# Designing a nanobody against isoprenyl transferase 1

One aspartate on a helix of isoprenyl transferase 1 from Corynebacterium diphtheriae meets the starting nanobody through a salt bridge, a hydrogen bond and side-chain packing at once. Around it lie leucines, further acidic residues and the exposed backbone of a loop.

Target sequence: MRTLKKFSLRDLAYNAAYPFYEKRLMREIQGVRQPEHVAIMCDGNRRWAREAGFADVTHGHRVGAKKIGEMVRWCAHTDVELVTVYLLSTENLGRASDELQMLFDIIGDVVDELASPETNCRLRLVGHLDLLPDDVSRRLTQAQDSTNDNTGVFVNVAVGYGGRQEIVDAVRELIDAEAAAGTTATEMAEKISVDSISKHLYTSGQPDPDLVIRTSGEQRLSGFLLWQAAYSEIWFTDTYWPAFRRVDFLRALREYSKRSRRFGK

Starting nanobody: EVQLVESGGGLVQAGGSLRLSCAASGFSVKGYSMGWYRQAPGKQRVVVASIHTLGTTFYPDSVKGRFTISRDNAKNTVYLQMNSLKPEDTAVYYCAKKEQKRNYIEPHWGQGTQVTVSS

This is the structural model for those sequences.
């Protein structure tokens, strides 16, 4: 039981220091290389709710959704120009139907909030959209279209996303386009390259992620941006997504900057 | 050329059943997500069933348990089995090929088949 008392005192002291540490972190990253594209896997919503004592652990999804809007606003004070948020994987589609419907509602609300004029971010859907109910995909597409003229941070919203499925979709689109241009089956292999596949990804025309962040202690990427993240810096934290603070975000940016300086970037 | 031809519509009494067929040509139904949609007069076209390439199906609550989508890859045909039909199910029913284009779904539509459910 000695660790409980010492651990509790450390947590109290750490929380009291956060405002000063946040300001220091902001100064440290000012004027150094920051990532242009940050990808975030927002994990731990249900575990956070369980540990916080909520009877309905799916409440953590609502709290986590609000954190996404906060994180996008944090980018306005950084050099980050593009964010990808992992909201719903293809594996998440196997959840119970009542939880899945709640997730669709929450995702729609987050995307609509991000699309609001006051946020001024430009949205792009990243994912295999026909895995979603038609009313959900239509709601998300309308939000995406409403932001086409915005000038703020780009936000990729990964819904129904699987890295292997993205590659399949890209290759299918590539082959369909080549066939329409008259490329024969025997010529098709010559048209497949790293570059031609990249041009057909959901993220076509955007830079690859510089930094991938995953919360909740999981130390794997689970196929997130499988093609694009091949050379990304990766930062893991034990913090659950609903408890993720601006200081945690700035700490990830500082770590990226340290790694980039080693390679003359 | 992509073509979808719906058949099997008609007049049916409430509580009855119909089976709609969608014969596809110009592509393989195995390789694409397919859907059934309906449009009542003055209403927008809405989904009533969809089937993904991996076999996962979706139904809105208004038809769940009554409608079943299936496909026969050998016949290149998609079906909609409609049971326990209600007057509210009266509409033109459309088959659709659902194609993902980067960040959008682009449906290709059939011509539709009329279903009329009398009370």
């Amino acid at each position: 039981m000695r660790t409980l008392k010492k651990f509790s005192l450390r947590d109290l002291a750490y929380n009291a220091a956060y405002p000063f540490y946040e300001k220091r972190l902001m100064r440290e990253i000012q004027g150094v290389r920051q990532p242009e594209h940050v990808a975030i896997m927002c994990d731990g919503n249900r575990r956070w709710a369980r540990e916080a004592g909520f009877a309905d652990v799916t409440h953590g999804h609502r709290v986590g959704a609000k954190k996404i809007g906060e994180m996008v606003r944090w980018c306005a004070h950084t050099d980050v120009e593009l964010v990808t948020v992992y909201l719903l994987s293809t594996e998440n589609l196997g959840r119970a139907s009542d939880e899945l419907q709640m997730l669709f509602d929450i995702i729609g609300d987050v995307v609509d909030e991000l699309a609001s004029p006051e946020t001024n971010c430009r949205l792009r859907l990243v994912g295999h959209l026909d895995l979603l109910p038609d009313d959900v995909s239509r709601r998300l597409t309308q939000a995406q279209d409403s932001t086409n003229d915005n000038t703020g941070v780009f936000v990729n919203v990964a819904v129904g996303y699987g890295g292997r499925q993205e590659i399949v979709d890209a290759v299918r689109e590539l082959i369909d386009a080549e066939a329409a241009a008259g490329t024969t089956a025997t010529e098709m292999a010559e048209k497949i390259s790293v570059d031609s596949i990249s041009k057909h990804l959901y993220t076509s025309g955007q830079p690859d992620p510089d930094l991938v962040i995953r919360t909740s202690g999981e130390q794997r990427l689970s196929g997130f941006l499988l093609w694009q993240a091949a050379y990304s810096e990766i930062w893991f934290t034990d913090t659950y997504w609903p408890a993720f603070r601006r200081v945690d975000f700035l700490r990830a940016l500082r770590e990226y900057s340290k790694r980039s300086r080693r390679f003359g970037k | 050329e992509v073509q979808l031809v719906e058949s099997g519509g008609g007049l049916v009494q409430a509580g009855g059943s119909l089976r709609l067929s969608c014969a596809a040509s110009g592509f393989s139904v195995k390789g694409y997500s397919m859907g059934w949609y309906r449009q009542a007069p003055g209403k927008q076209r809405v989904v009533v069933a969809s089937i993904h390439t991996l076999g996962t199906t979706f139904y809105p609550d208004s038809v769940k348990g009554r409608f079943t989508i299936s496909r026969d890859n050998a016949k290149n045909t998609v079906y909609l089995q409609m049971n326990s039909l209600k007057p509210e199910d009266t509409a033109v029913y459309y088959c659709a090929k659902k194609e993902q284009k980067r960040n959008y779904i682009e449906p290709h539509w059939g011509q539709g088949t009329q279903v009329t459910v009398s009370s």

Every structure and binding effect described here is computed, not measured. Residues are numbered sequentially along each chain, rather than by an antibody scheme. All changes are in the binder, and each mutant is compared with its parent, the best design up to that point.

## 1. E99H

E99H, in CDR3, is predicted to be strongly deleterious. The parent's glutamate lies near the like charge of target D176, so replacing it might seem helpful. However, the histidine mutant cannot be placed reliably on the target, and the contacts do not explain the loss.

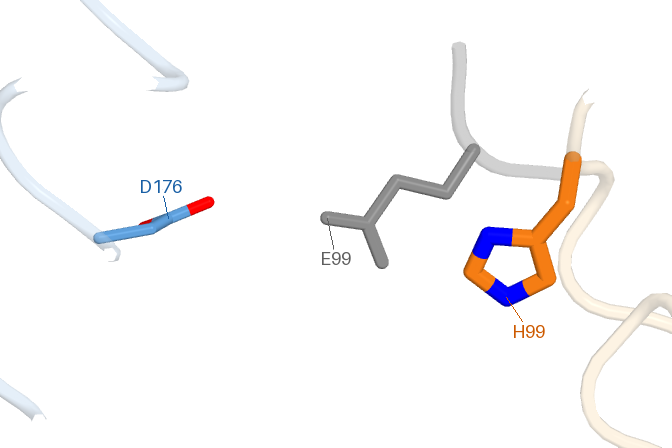
E99H laid onto the parent's pose near target D176, with the old side chain gray, the new one orange and the target's residues blue. Dashes in these pictures mark polar contacts in a single prediction; the discussion ignores those that don't recur across predictions.

## 2. N103R

The CDR3 mutant N103R is predicted to bind more weakly. The asparagine rests against target R124 and hydrogen-bonds to the backbone of target L125 and Y202, while its own backbone bonds to target Q144. The mutant's pose is uncertain, but arginine is plausibly too long to preserve this arrangement.

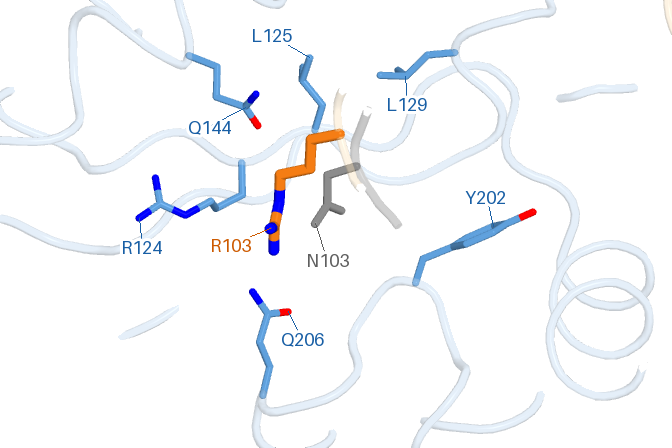
N103R among target R124, L125, Q144 and Y202.

## 3. S33R + Y104N

Together, S33R in CDR1 and Y104N in CDR3 are computed to be highly unfavorable. In the parent, S33 hydrogen-bonds to target D130, and Y104 lies against target T141 and D145 while bonding to Q144 and D145. No dependable pose emerges for the mutant, and neither change can be blamed alone.

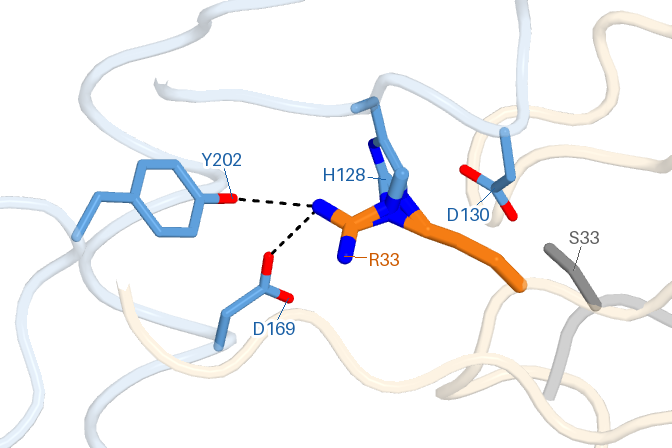
S33R with target H128, D130, D169 and Y202.

## 4. N103D

For N103D, the predicted effect is negative. Aspartate matches asparagine in size but lacks the amide that can donate hydrogen bonds to the backbone of target L125 and Y202. That may be the cost, although the new contacts are unresolved.

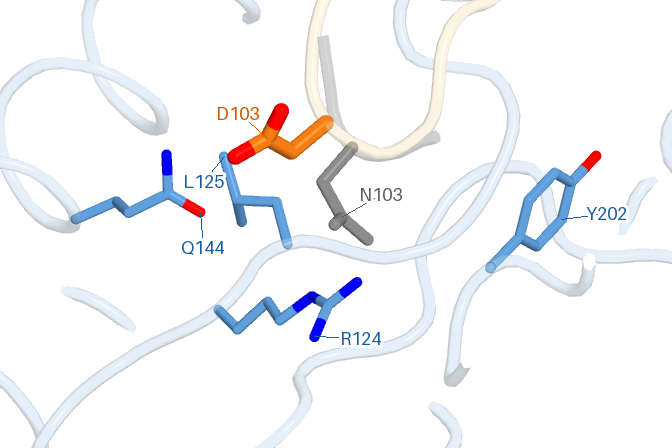
N103D beside target R124, L125, Q144 and Y202.

## 5. R102I

R102I, in CDR3, is predicted to diminish binding. The arginine forms a salt bridge with target E173 and hydrogen-bonds to target H200 and the K199 backbone. Short, branched isoleucine may fit this surface poorly, though there is no trustworthy pose to confirm it.

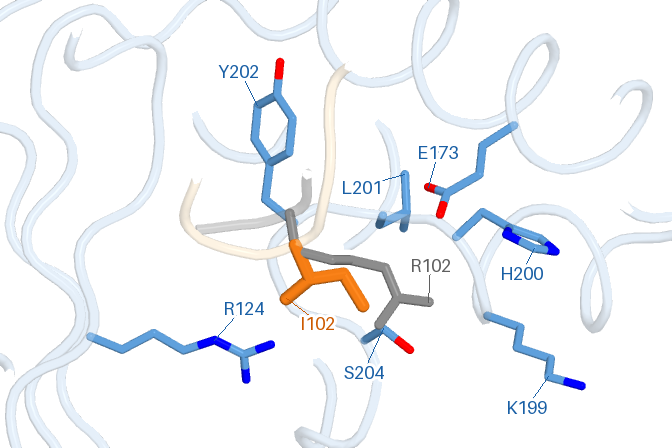
R102I with target E173, K199, H200 and Y202.

## 6. Y32R

The CDR1 change Y32R is computed to be unfavorable. The tyrosine leans against target R172, so an arginine here could bring positive charges together. The mutant's placement is too uncertain to show this directly.

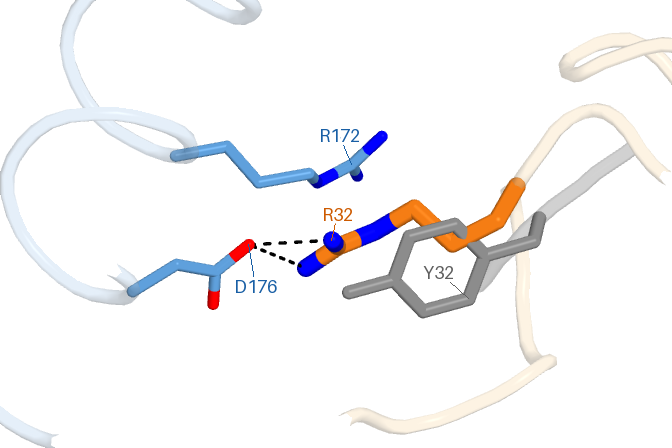
Y32R near target R172 and D176.

## 7. N103Q

N103Q is predicted to be deleterious, and it leaves the binding geometry unclear. Glutamine keeps the amide but adds a methylene. With arginine and aspartate also faring worse, the bonds to the backbone of target L125 and Y202 appear to need both asparagine's chemistry and its length.

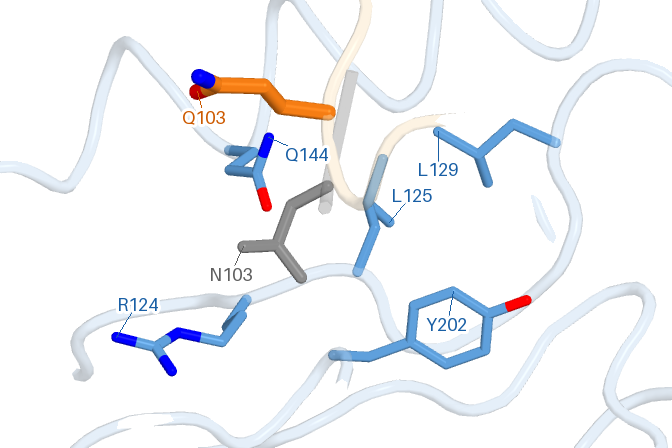
N103Q laid onto the parent's pose, with target R124, L125, Q144 and Y202.

## 8. K101Q + N103R

The CDR3 mutant K101Q + N103R is predicted to bind more weakly. The parent's K101 only grazes target E173, whereas N103 bonds to the target backbone, and the mutant has no well-defined pose. N103R was unfavorable alone and could account for the loss; K101Q does not rescue it. The starting design remains the parent.

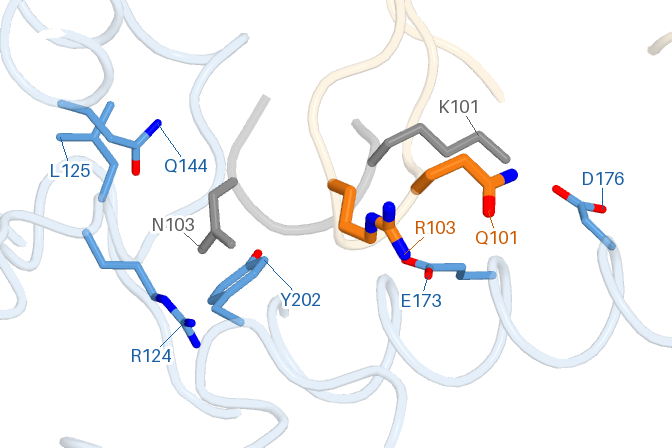
K101Q + N103R laid onto the parent's pose, with target R124, L125, E173 and Y202.

## 9. Q100E

Q100E, in CDR3, is predicted to diminish binding sharply. The glutamine lies along target H128 and L129 and hydrogen-bonds to the backbone of G127 and L129. Where glutamate would sit is unclear, but losing a hydrogen-bond donor and adding negative charge near target D130 are both plausible penalties.

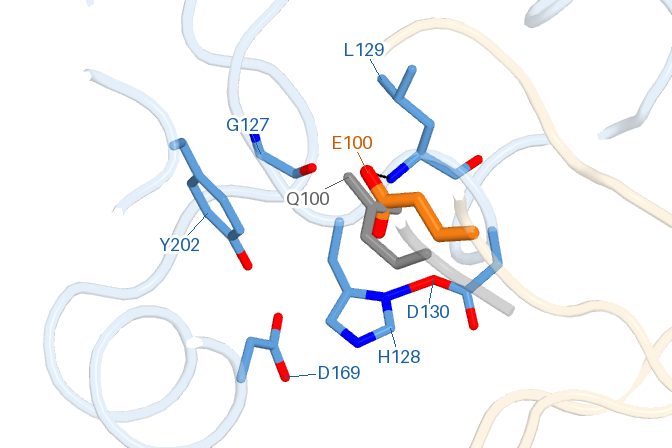
Q100E beside target G127, H128, L129 and D130.

## 10. P107Y

P107Y, in CDR3, is predicted to be beneficial. Proline makes no lasting contact, whereas tyrosine reaches far enough to hydrogen-bond to target D134, the aspartate already held by binder Y37, V47 and K98.

Target D130 also gains packing from binder H52, a salt bridge from K98 and a bond to its backbone from Q100. Binder S33 loses its packing there, and Y104 loses its contact with target T141 and its bond to D145. The benefit may therefore extend beyond the tyrosine's own bond. This mutant becomes the parent.

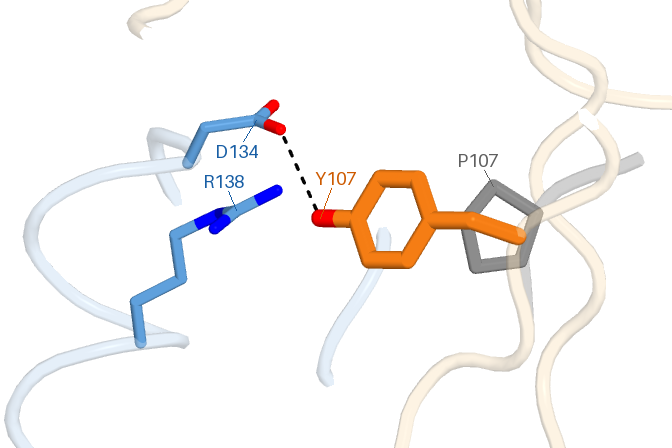
P107Y with target D134 and R138.

## 11. E99T

With E99T, the nanobody is predicted to bind more tightly. Threonine makes no persistent target contact, and binder R102 loses its packing against target S204, so the likeliest gain is relief of repulsion from target D176. Histidine also removed the acid yet fared much worse in the earlier parent, which suggests that the replacement's size or shape matters too. E99T is carried forward.

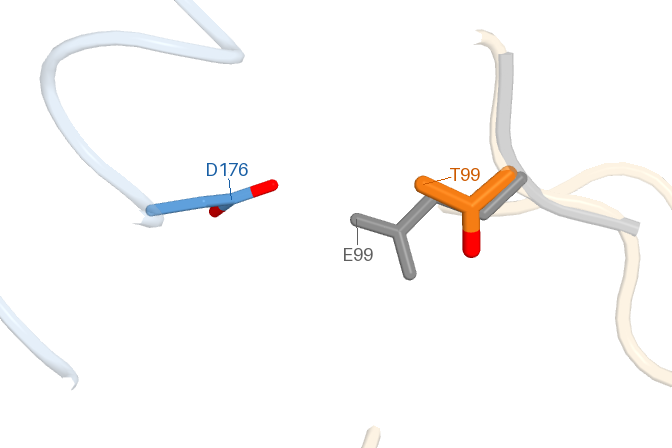
E99T near target D176.

## 12. R102M

R102M is predicted to be roughly neutral. Methionine gives up the salt bridge to target E173 and the hydrogen bonds to K199 and S204, but lies against target H200, L201, Y202 and S204. A long, flexible chain may matter more here than charge, which would fit the loss with isoleucine, albeit in a different parent. R102 is retained.

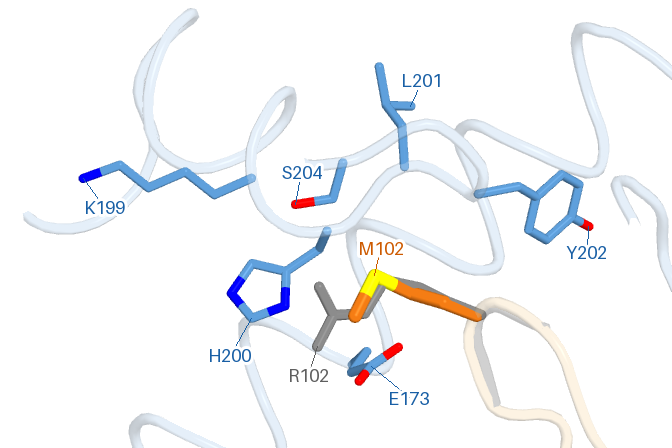
R102M among target E173, H200, L201, Y202 and S204.

## 13. Y107A

The predicted effect of Y107A is negative. Alanine cannot bond to target D134, and binder Q100 loses its bond to the target D130 backbone, undoing gains that came with tyrosine. Other contacts rearrange, with binder Y32 settling against target R172, but apparently do not compensate. The parent keeps Y107.

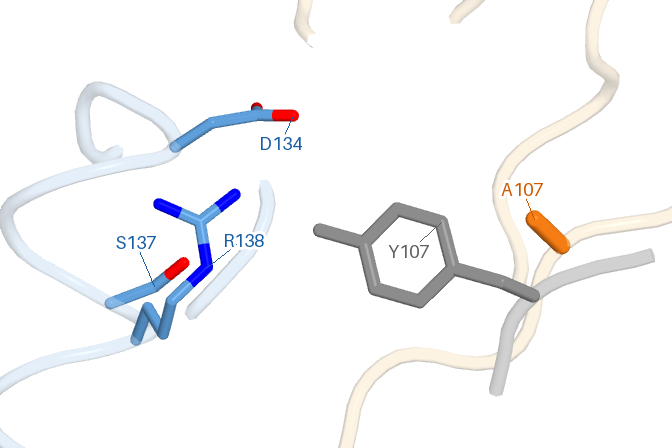
Y107A with target D134, S137 and R138.

## 14. S33A + H52I

S33A in CDR1 and H52I in CDR2 are jointly predicted to boost binding. Position 33 loses its hydrogen bond to target D130 and now only brushes D130 and L131. Position 52 gives up a bond to target H128 and contact with D130, and its isoleucine nestles against target L93 and L131.

The pose shifts: binder L54 meets target L93, T56 bonds to that leucine's backbone, and F58 reaches target L100. Binder G31 and Q100 lose their bonds to target R172 and G127 respectively, and K98 loses its salt bridge to target D130. Broader hydrophobic contact seems to outweigh these losses, though neither change can be credited separately. Both are kept.

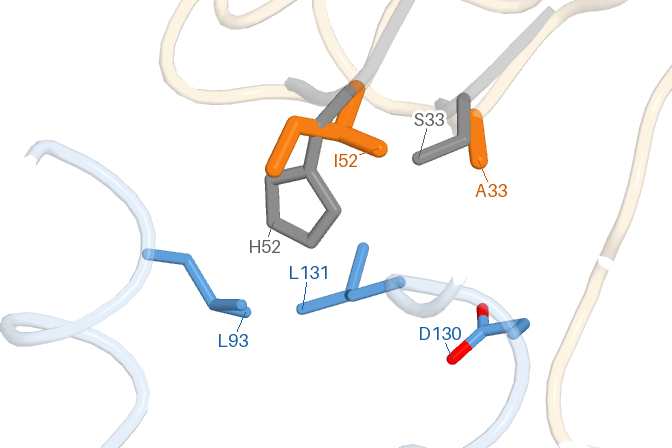
S33A + H52I with target L93, D130 and L131, the old binder laid onto the new pose.

## What this target wants from a binder

The best design is S33A + H52I + E99T + P107Y, predicted to bind far more tightly than the starting nanobody and with a confidently modelled interface.

Final sequence: EVQLVESGGGLVQAGGSLRLSCAASGFSVKGYAMGWYRQAPGKQRVVVASIITLGTTFYPDSVKGRFTISRDNAKNTVYLQMNSLKPEDTAVYYCAKKTQKRNYIEYHWGQGTQVTVSS

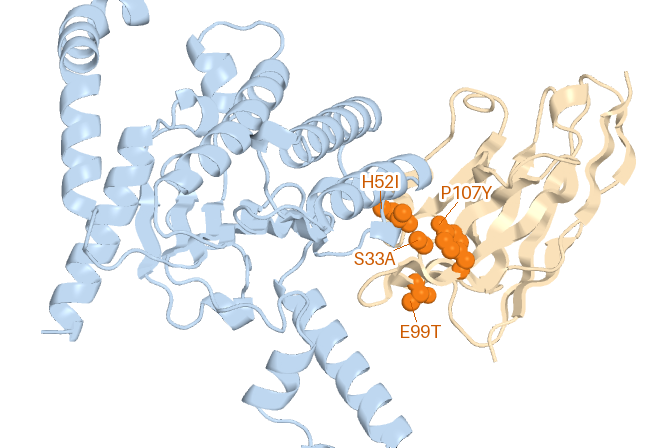
The whole final complex, with the target pale blue, the binder pale orange and side chains that differ from the start as orange spheres.

The predictions favor surrounding target D134 with hydrogen-bond donors and a positive charge, supplied by binder Y37, Y107 and K98, with V47 packed alongside. Along target H128 to D130, they favor a neutral amide at binder position 100, supported by I105. Hydrophobic binder residues at 52, 54 and 58 suit the patch formed by target L93, L100, F104, L131 and P133. Binder position 102 does best with a long, flexible side chain, and position 99 with small, neutral threonine.

The predictions disfavor an acid at binder position 99 or 100, histidine at 99, arginine at 32, isoleucine at 102 and alanine at 107. They also favor keeping asparagine at 103, although that preference comes from the starting pose and N103 is not among the final design's steady contacts.